# Designing an antibody against a DUF7210 domain

The target is a DUF7210 domain-containing protein from Gammaproteobacteria.

Target sequence: MSIPKKPVPATVEVTLLKEHTHNGQKLQKDAKIKVTASQRKFLIDREIIAANSPEPAKATTTKAKG

Starting Fv, with VH and VL each numbered sequentially: VH: QVQLQESGPGLVKPSETLSLTCTVSGGSINPGEYPWGWIRQPPGKGLEWIGSIFDEGFISYNPSLKSRVTISVDTSKNQFSLKMNSMTAADTAVYYCARTQPHKPRNKKTPSSEYFLYWGQGTLVTVSS VL: QSALTQPPSVSGAPGQRVAISCTGSSADTEEPRPVHWYQQLPRTAPKLLIYGANFRPSGVPDRFSGSQSGTSASLVITGLQPEDEADYFCQSLDRKNNDAVFGTGTKVTVL

Computed backbone of the complex, before any changes:
Amino acid sequence: MSIPKKPVPATVEVTLLKEHTHNGQKLQKDAKIKVTASQRKFLIDREIIAANSPEPAKATTTKAKG
Amino acid sequence: QVQLQESGPGLVKPSETLSLTCTVSGGSINPGEYPWGWIRQPPGKGLEWIGSIFDEGFISYNPSLKSRVTISVDTSKNQFSLKMNSMTAADTAVYYCARTQPHKPRNKKTPSSEYFLYWGQGTLVTVSS
Amino acid sequence: QSALTQPPSVSGAPGQRVAISCTGSSADTEEPRPVHWYQQLPRTAPKLLIYGANFRPSGVPDRFSGSQSGTSASLVITGLQPEDEADYFCQSLDRKNNDAVFGTGTKVTVL
């Protein structure tokens, strides 16, 4: 029986609206990066990516209505 | 209640590296939940944001400091840390750690913002021979 | 990325009204970013006073109020009291990287 490790969150590719530097790495406008859902929200809230940027794929198991 | 406490040396020699740690109690550091930040204030002067960490893949730094600064998190100790290389007298300041909090306006045309809700008490770091 | 501009000092007698401006909050869009305010009593950490332009956290007296119109924000203290003598900072996000930026700070003196 395998012991599961931390799940890897789903990611999606998004496109930068502007130059942005983080983690010591300078990223250019129009650069494409992969982000998790929480990272996507972070970038949208700071207007680094467009509000209609793609969302990460949802898990196959979902709860009933929210 | 979430509480933050800075720890580290109060005196650093010029050209040396500052290492500070912020210990969080009354709450947990969960990467990807809230950004955690460092802010400094030279004596008698204003506040300067140094940087913030959201998770290991998402760290933001003040552009004027980014070449010398590293922020990291240790979730097992519920701490996040600041390292700043090549310290000079101009880096003498009180250093604060803080947790950011998002603000999403109801008006969809108004952009989201973030503020610093919880602050540590601050620790004075003096750069002197 | 420039700091937000505040007057260096304002003063008033007990009971009076003082206002602190905060200008230069940058917005790349037609809607400027909300401004937040902090009170810093002598030798203490800053404390959140107003967030989202005009919201007061629990425990902040209603004599403190905030407003924002375009790139200009204001903090108003009515019924000025001796314990209001402190430094006040505004804060927002800059336009280029959406990094935190603080105002230059205002000392309020109660005469």

All structures and outcomes here are computed predictions, not laboratory measurements.

## 1. VH F58Y + S112D

Which binds more tightly, the VH F58Y + S112D variant or the starting design, our baseline?

Prediction: The baseline. Its VH Phe58 packs against target Gln39, Phe42 and Leu43, and VH Ser112 against target Asp45. The variant has no reliable pose. Either an added hydroxyl in a greasy patch or an acid beside Asp45 could be responsible.

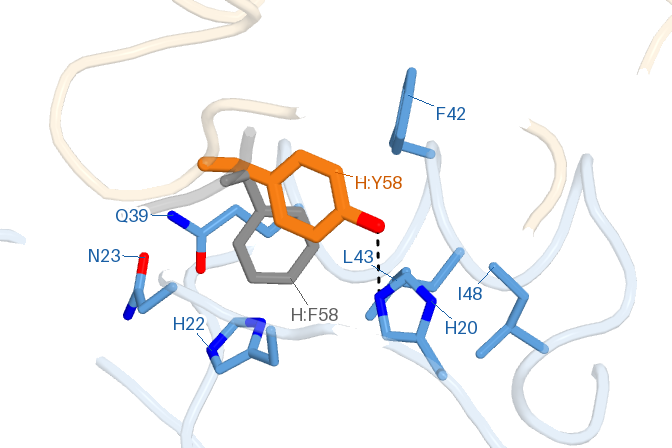
VH F58Y near target Gln39, Phe42 and Leu43, with the old side chain gray, the new one orange and target residues blue. Here and below, any dashes link polar atoms that lie close in one sampled model; the discussion ignores those that don't recur across predictions.

## 2. VH S112K + VL R33T

Does VH S112K + VL R33T favour binding or disfavour it?

Prediction: Neither, it seems, so the baseline stays. VL Arg33 pairs with target Glu47 and hydrogen-bonds to the target's Arg46 backbone. Threonine cannot form that salt bridge, while VH Lys112 might compensate near target Asp45, but the pose is too uncertain to tell.

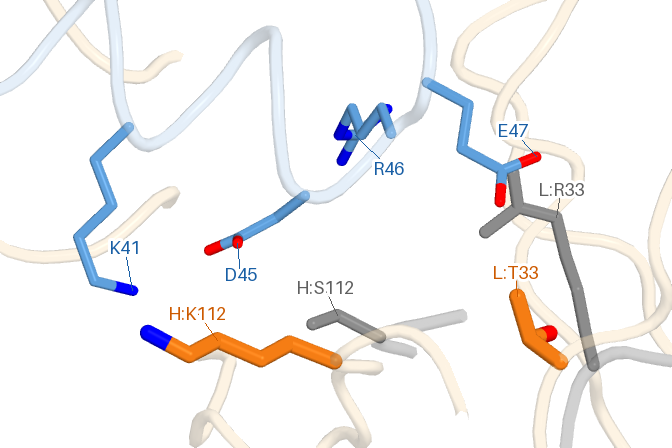
VH S112K + VL R33T, overlaid on the baseline pose, near target Asp45, Arg46 and Glu47.

## 3. VH E114L

Is the VH E114L variant a weaker or stronger partner for the target?

Prediction: Weaker, it appears. VH Glu114 forms a salt bridge with target Arg46. Uncharged leucine cannot, which probably explains the loss, although no dependable pose emerges.

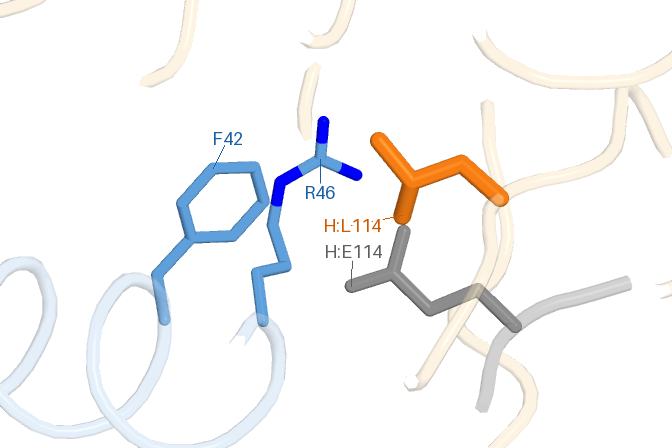
VH E114L near target Phe42 and Arg46.

## 4. VH D55N + S60R

I need a binder at least as good as the baseline. Does VH D55N + S60R clear that bar?

Prediction: No, it falls short. VH Asp55 packs against and hydrogen-bonds to target Gln39, whereas VH Ser60 has no stable contact. With an unresolved pose and two substitutions, this variant cannot assign the blame.

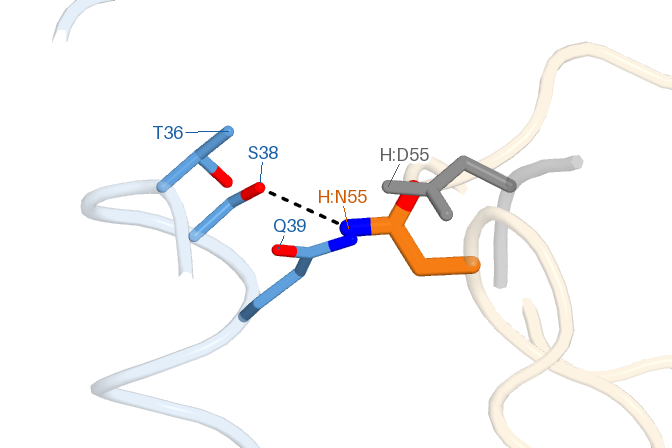
VH D55N near target Ser38 and Gln39.

## 5. VH F58M

Compare the VH F58M variant with the baseline: which binds more tightly?

Prediction: The variant, by a wide margin, and it becomes the baseline. Methionine keeps phenylalanine's contacts with target Gln39, Phe42 and Leu43 and adds His22. A flexible hydrophobic chain plausibly fits this patch better than a rigid ring.

New hydrogen bonds also join the backbones of VH Gly57 and target Asn23, VL Arg33 and the target's Asp45 backbone, and the VL Lys96 backbone and target Lys18.

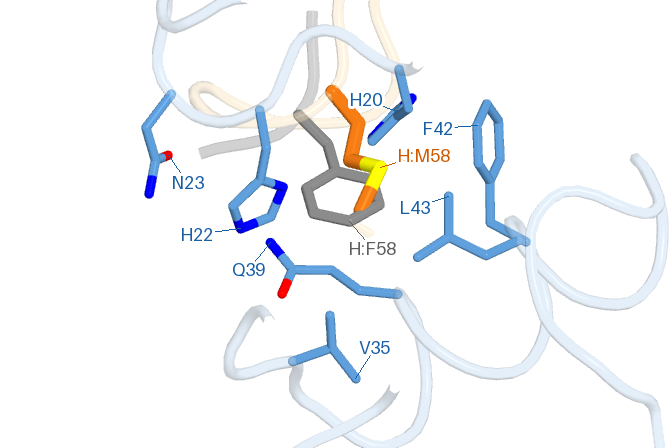
VH F58M among target His22, Gln39, Phe42 and Leu43.

## 6. VL K96H + N98D

Does VL K96H + N98D favour binding or disfavour it?

Prediction: It strongly disfavours it. VL His96 loses the backbone bond to target Lys18 and only grazes target Glu19. VL Asp98 still packs against target Arg46 but lacks asparagine's hydrogen bond to its backbone. VL Arg95 also loses a salt bridge to target Glu47, and VL Arg33 its bond to target Asp45.

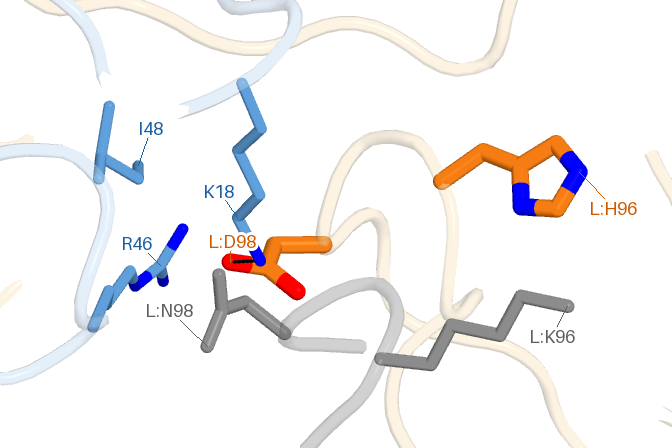
VL K96H + N98D near target Lys18 and Arg46.

## 7. VH S112H

Is the VH S112H variant a weaker or stronger partner?

Prediction: Apparently neither, and serine stays. Histidine keeps the packing against target Asp45 and adds a hydrogen bond to it. That bond may do little more than replace one with water.

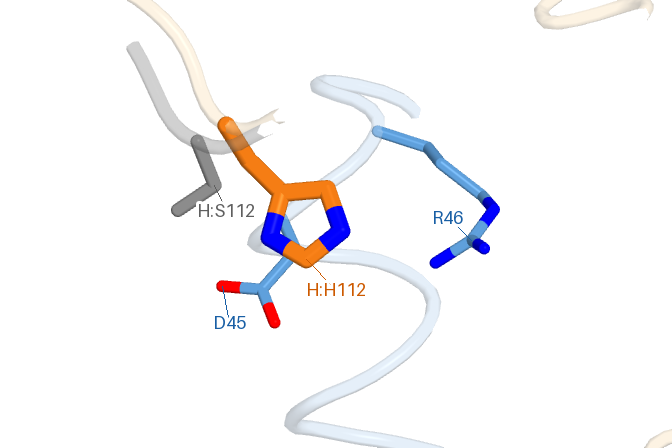
VH S112H beside target Asp45 and Arg46.

## 8. VH E114K

Does the VH E114K variant at least match the baseline?

Prediction: No, it falls far short, and has no trustworthy pose. Lysine puts a positive charge where glutamate paired with target Arg46. Together with the leucine variant, this suggests that the negative charge matters.

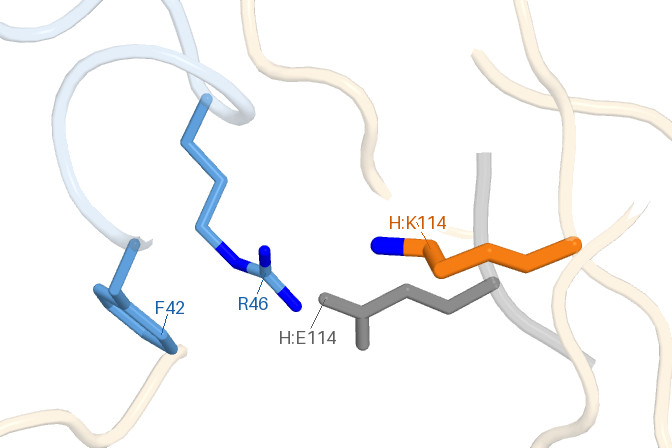
VH E114K near target Phe42 and Arg46.

## 9. VL N98D

Which binds more tightly, the VL N98D variant or the baseline?

Prediction: The baseline, by far. The packing against target Arg46 survives, but the hydrogen bond to its backbone goes, probably because aspartate cannot donate one as asparagine's amide does. VL Arg33 also loses target Asp45 and Glu47 and ends up near the like-charged target Lys18. N98D is thus enough for a large loss without K96H.

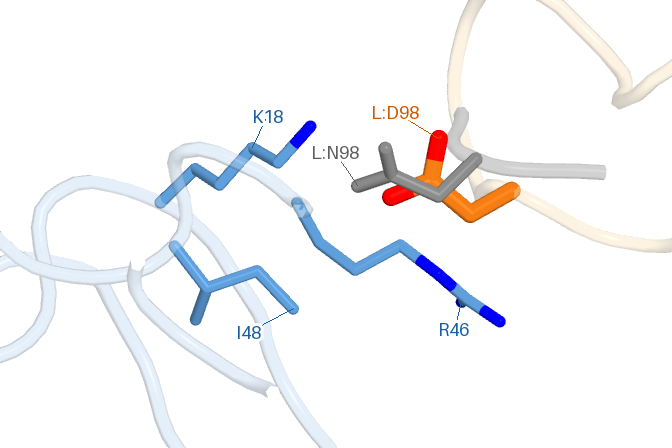
VL N98D near target Lys18 and Arg46.

## 10. VH F54L + VL R95Q

Does VH F54L + VL R95Q favour binding or disfavour it?

Prediction: It heavily disfavours it. VH Phe54 lies against target Ser38, Gln39 and Phe42, and VL Arg95 pairs with target Glu47. Leucine offers less surface and glutamine no charge. Either could matter, and the pose is too doubtful to separate them.

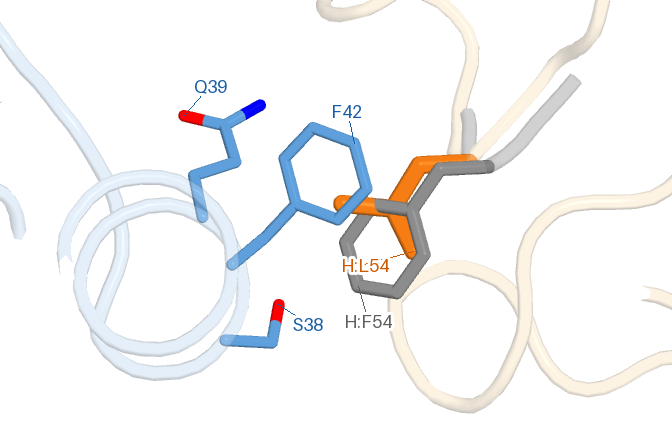
VH F54L near target Ser38, Gln39 and Phe42.

## 11. VL R95G

Is the VL R95G variant a weaker or stronger partner?

Prediction: Weaker, it appears. Glycine gives up the salt bridge to target Glu47 and merely brushes target Lys18. VL Arg33 loses Glu47 too, while the acidic VL Glu31 moves close to it. New contacts from VH Pro111 and Ser112 apparently cannot offset this poorer charge match.

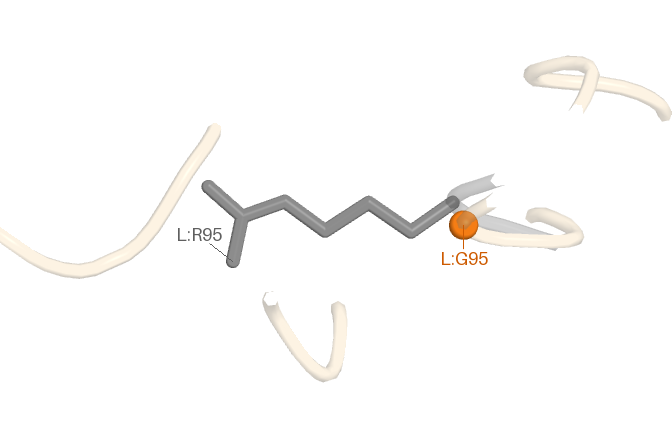
VL R95G, with the old binder overlaid on the new pose and no target residue close enough to be drawn.

## 12. VH G32T

I need to equal or beat the baseline. Does VH G32T manage it?

Prediction: No, it falls short. Both glycine and threonine make only glancing contact with target Ser38. VH Pro35 gains packing against target Phe42, while VL Arg33 loses its bond to the target's Asp45 backbone. These contacts do not clearly explain the loss.

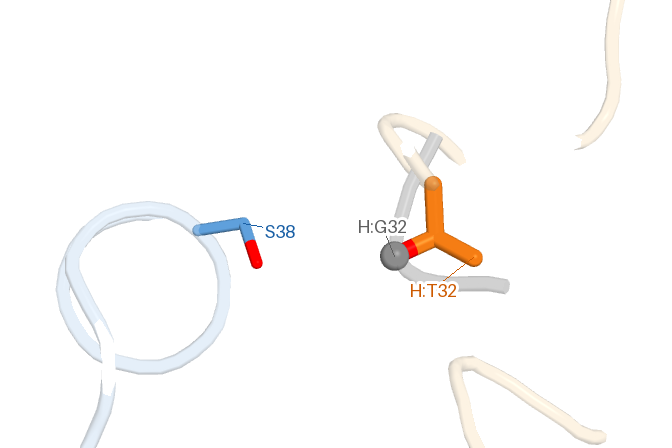
VH G32T beside target Ser38.

## 13. VH D55N

Compare the VH D55N variant with the baseline: which binds more tightly?

Prediction: The baseline, by a large margin. Asparagine is about the size of aspartate, yet the variant has no reliable pose. The charged carboxylate is probably the better hydrogen-bond acceptor for target Gln39. This also makes D55N a plausible cause of the loss in variant 4.

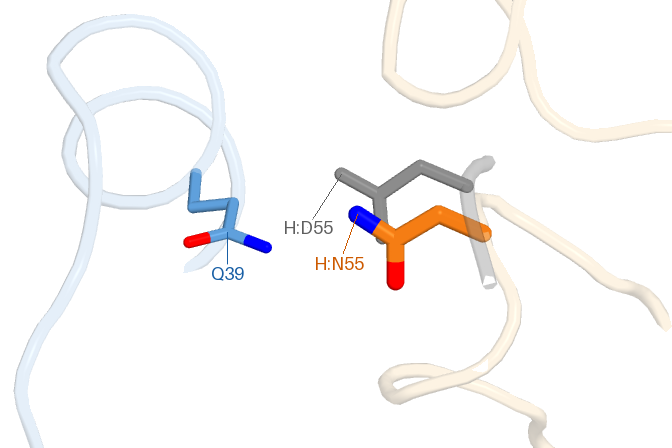
VH D55N beside target Gln39.

## 14. VL R33N

Does VL R33N favour binding or disfavour it?

Prediction: It disfavours it. Arginine reaches target Glu47 and the Asp45 backbone, while the shorter, neutral asparagine holds no lasting contact. The pose shifts, breaking hydrogen bonds to target Lys18, Asn23 and Arg46 and adding one from VH Lys66 to the target's Gly24 backbone.

Arg33 seems to steady this pose. The tie in variant 2 involved a different baseline and a second substitution, so it does not show that arginine is dispensable.

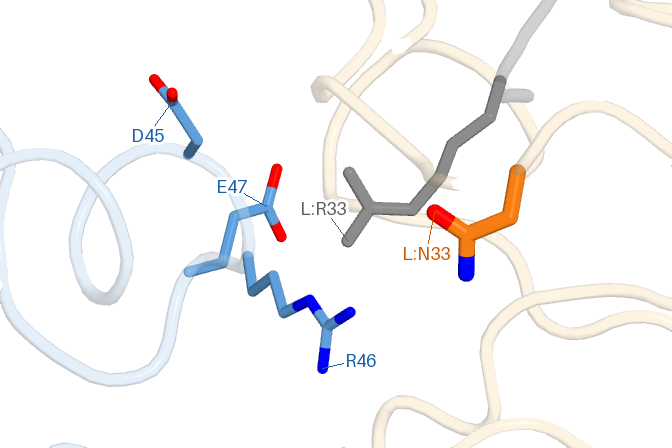
VL R33N near target Asp45, Arg46 and Glu47.

## 15. VH G57E + VL F55R

Is the VH G57E + VL F55R variant a weaker or stronger partner?

Prediction: Stronger, it appears, and both substitutions enter the baseline. VH Glu57 keeps the backbone bond to target Asn23, packs against target His22 and Asn23, and hydrogen-bonds to target Gln39, although VH Asp55 loses its packing there. VL position 55 has no stable contact before or after. Glu57 is therefore the likelier contributor, but it is not tested alone.

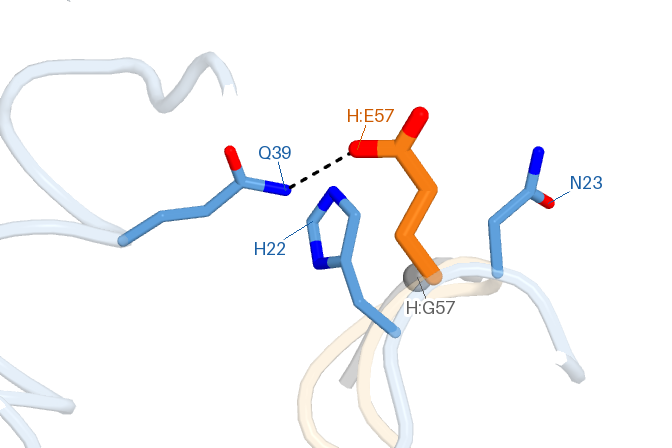
VH G57E among target His22, Asn23 and Gln39.

## 16. VH K104R

I need a binder at least as good as the baseline. Does VH K104R clear that bar?

Prediction: Yes, and surpasses it, becoming the new baseline. Lysine scarcely reaches target Asp45, whereas arginine forms a salt bridge with it and packs against both Asp45 and target Lys41. The longer reach and broad guanidinium group seem to outweigh the nearby positive charge of Lys41.

VL Arg33 gains a bond to the target's Arg46 backbone, while VH Glu57 loses target His22 and VL Lys96 loses target Lys18.

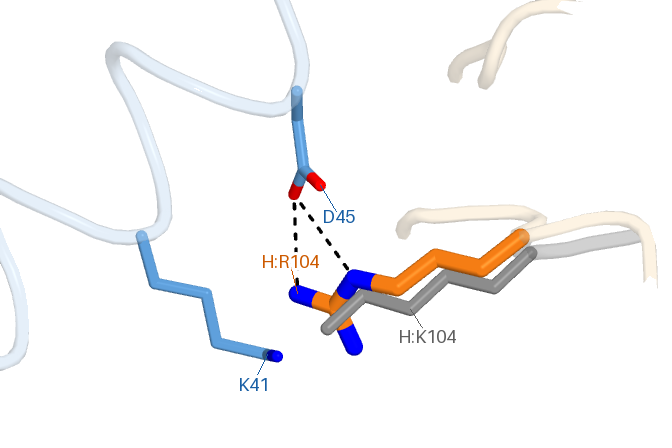
VH K104R beside target Lys41 and Asp45.

## What this target wants

The best design carries VH G57E + F58M + K104R and VL F55R. It has a confidently modelled interface and is predicted to bind far better than the start.

Final sequence: VH: QVQLQESGPGLVKPSETLSLTCTVSGGSINPGEYPWGWIRQPPGKGLEWIGSIFDEEMISYNPSLKSRVTISVDTSKNQFSLKMNSMTAADTAVYYCARTQPHRPRNKKTPSSEYFLYWGQGTLVTVSS VL: QSALTQPPSVSGAPGQRVAISCTGSSADTEEPRPVHWYQQLPRTAPKLLIYGANRRPSGVPDRFSGSQSGTSASLVITGLQPEDEADYFCQSLDRKNNDAVFGTGTKVTVL

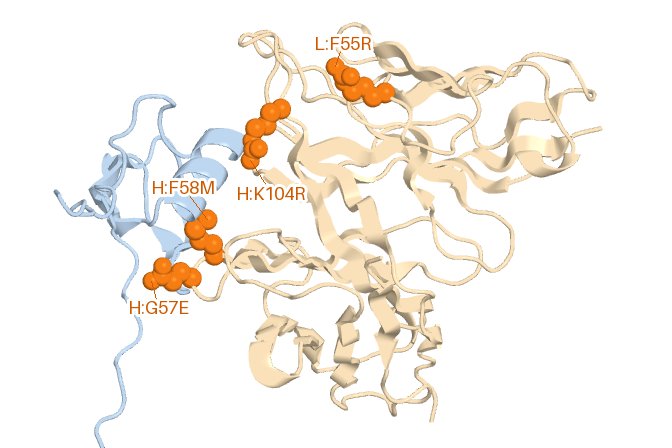
The final complex, with the target pale blue, the binder pale orange and side chains that differ from the start as orange spheres.

The predictions favour hydrophobic cover for the target's helix around Phe42, with flexible methionine at VH 58 and, less certainly, phenylalanine at VH 54. Beside them, target Gln39 favours acidic hydrogen-bond acceptors: VH Asp55 and probably VH Glu57.

At the end of that helix, they favour matched charges: VH Arg104 for target Asp45, VH Glu114 for target Arg46, and VL Arg33 and Arg95 for target Glu47. The target's backbone there favours hydrogen-bond donors, supplied by VL Arg33 and Asn98.

They argue against removing or reversing those charges, placing threonine at VH 32, or exchanging acid and amide at VH 55 or VL 98, where a similar shape hides different chemistry. An extra hydrogen bond, as with VH His112, need not improve predicted binding.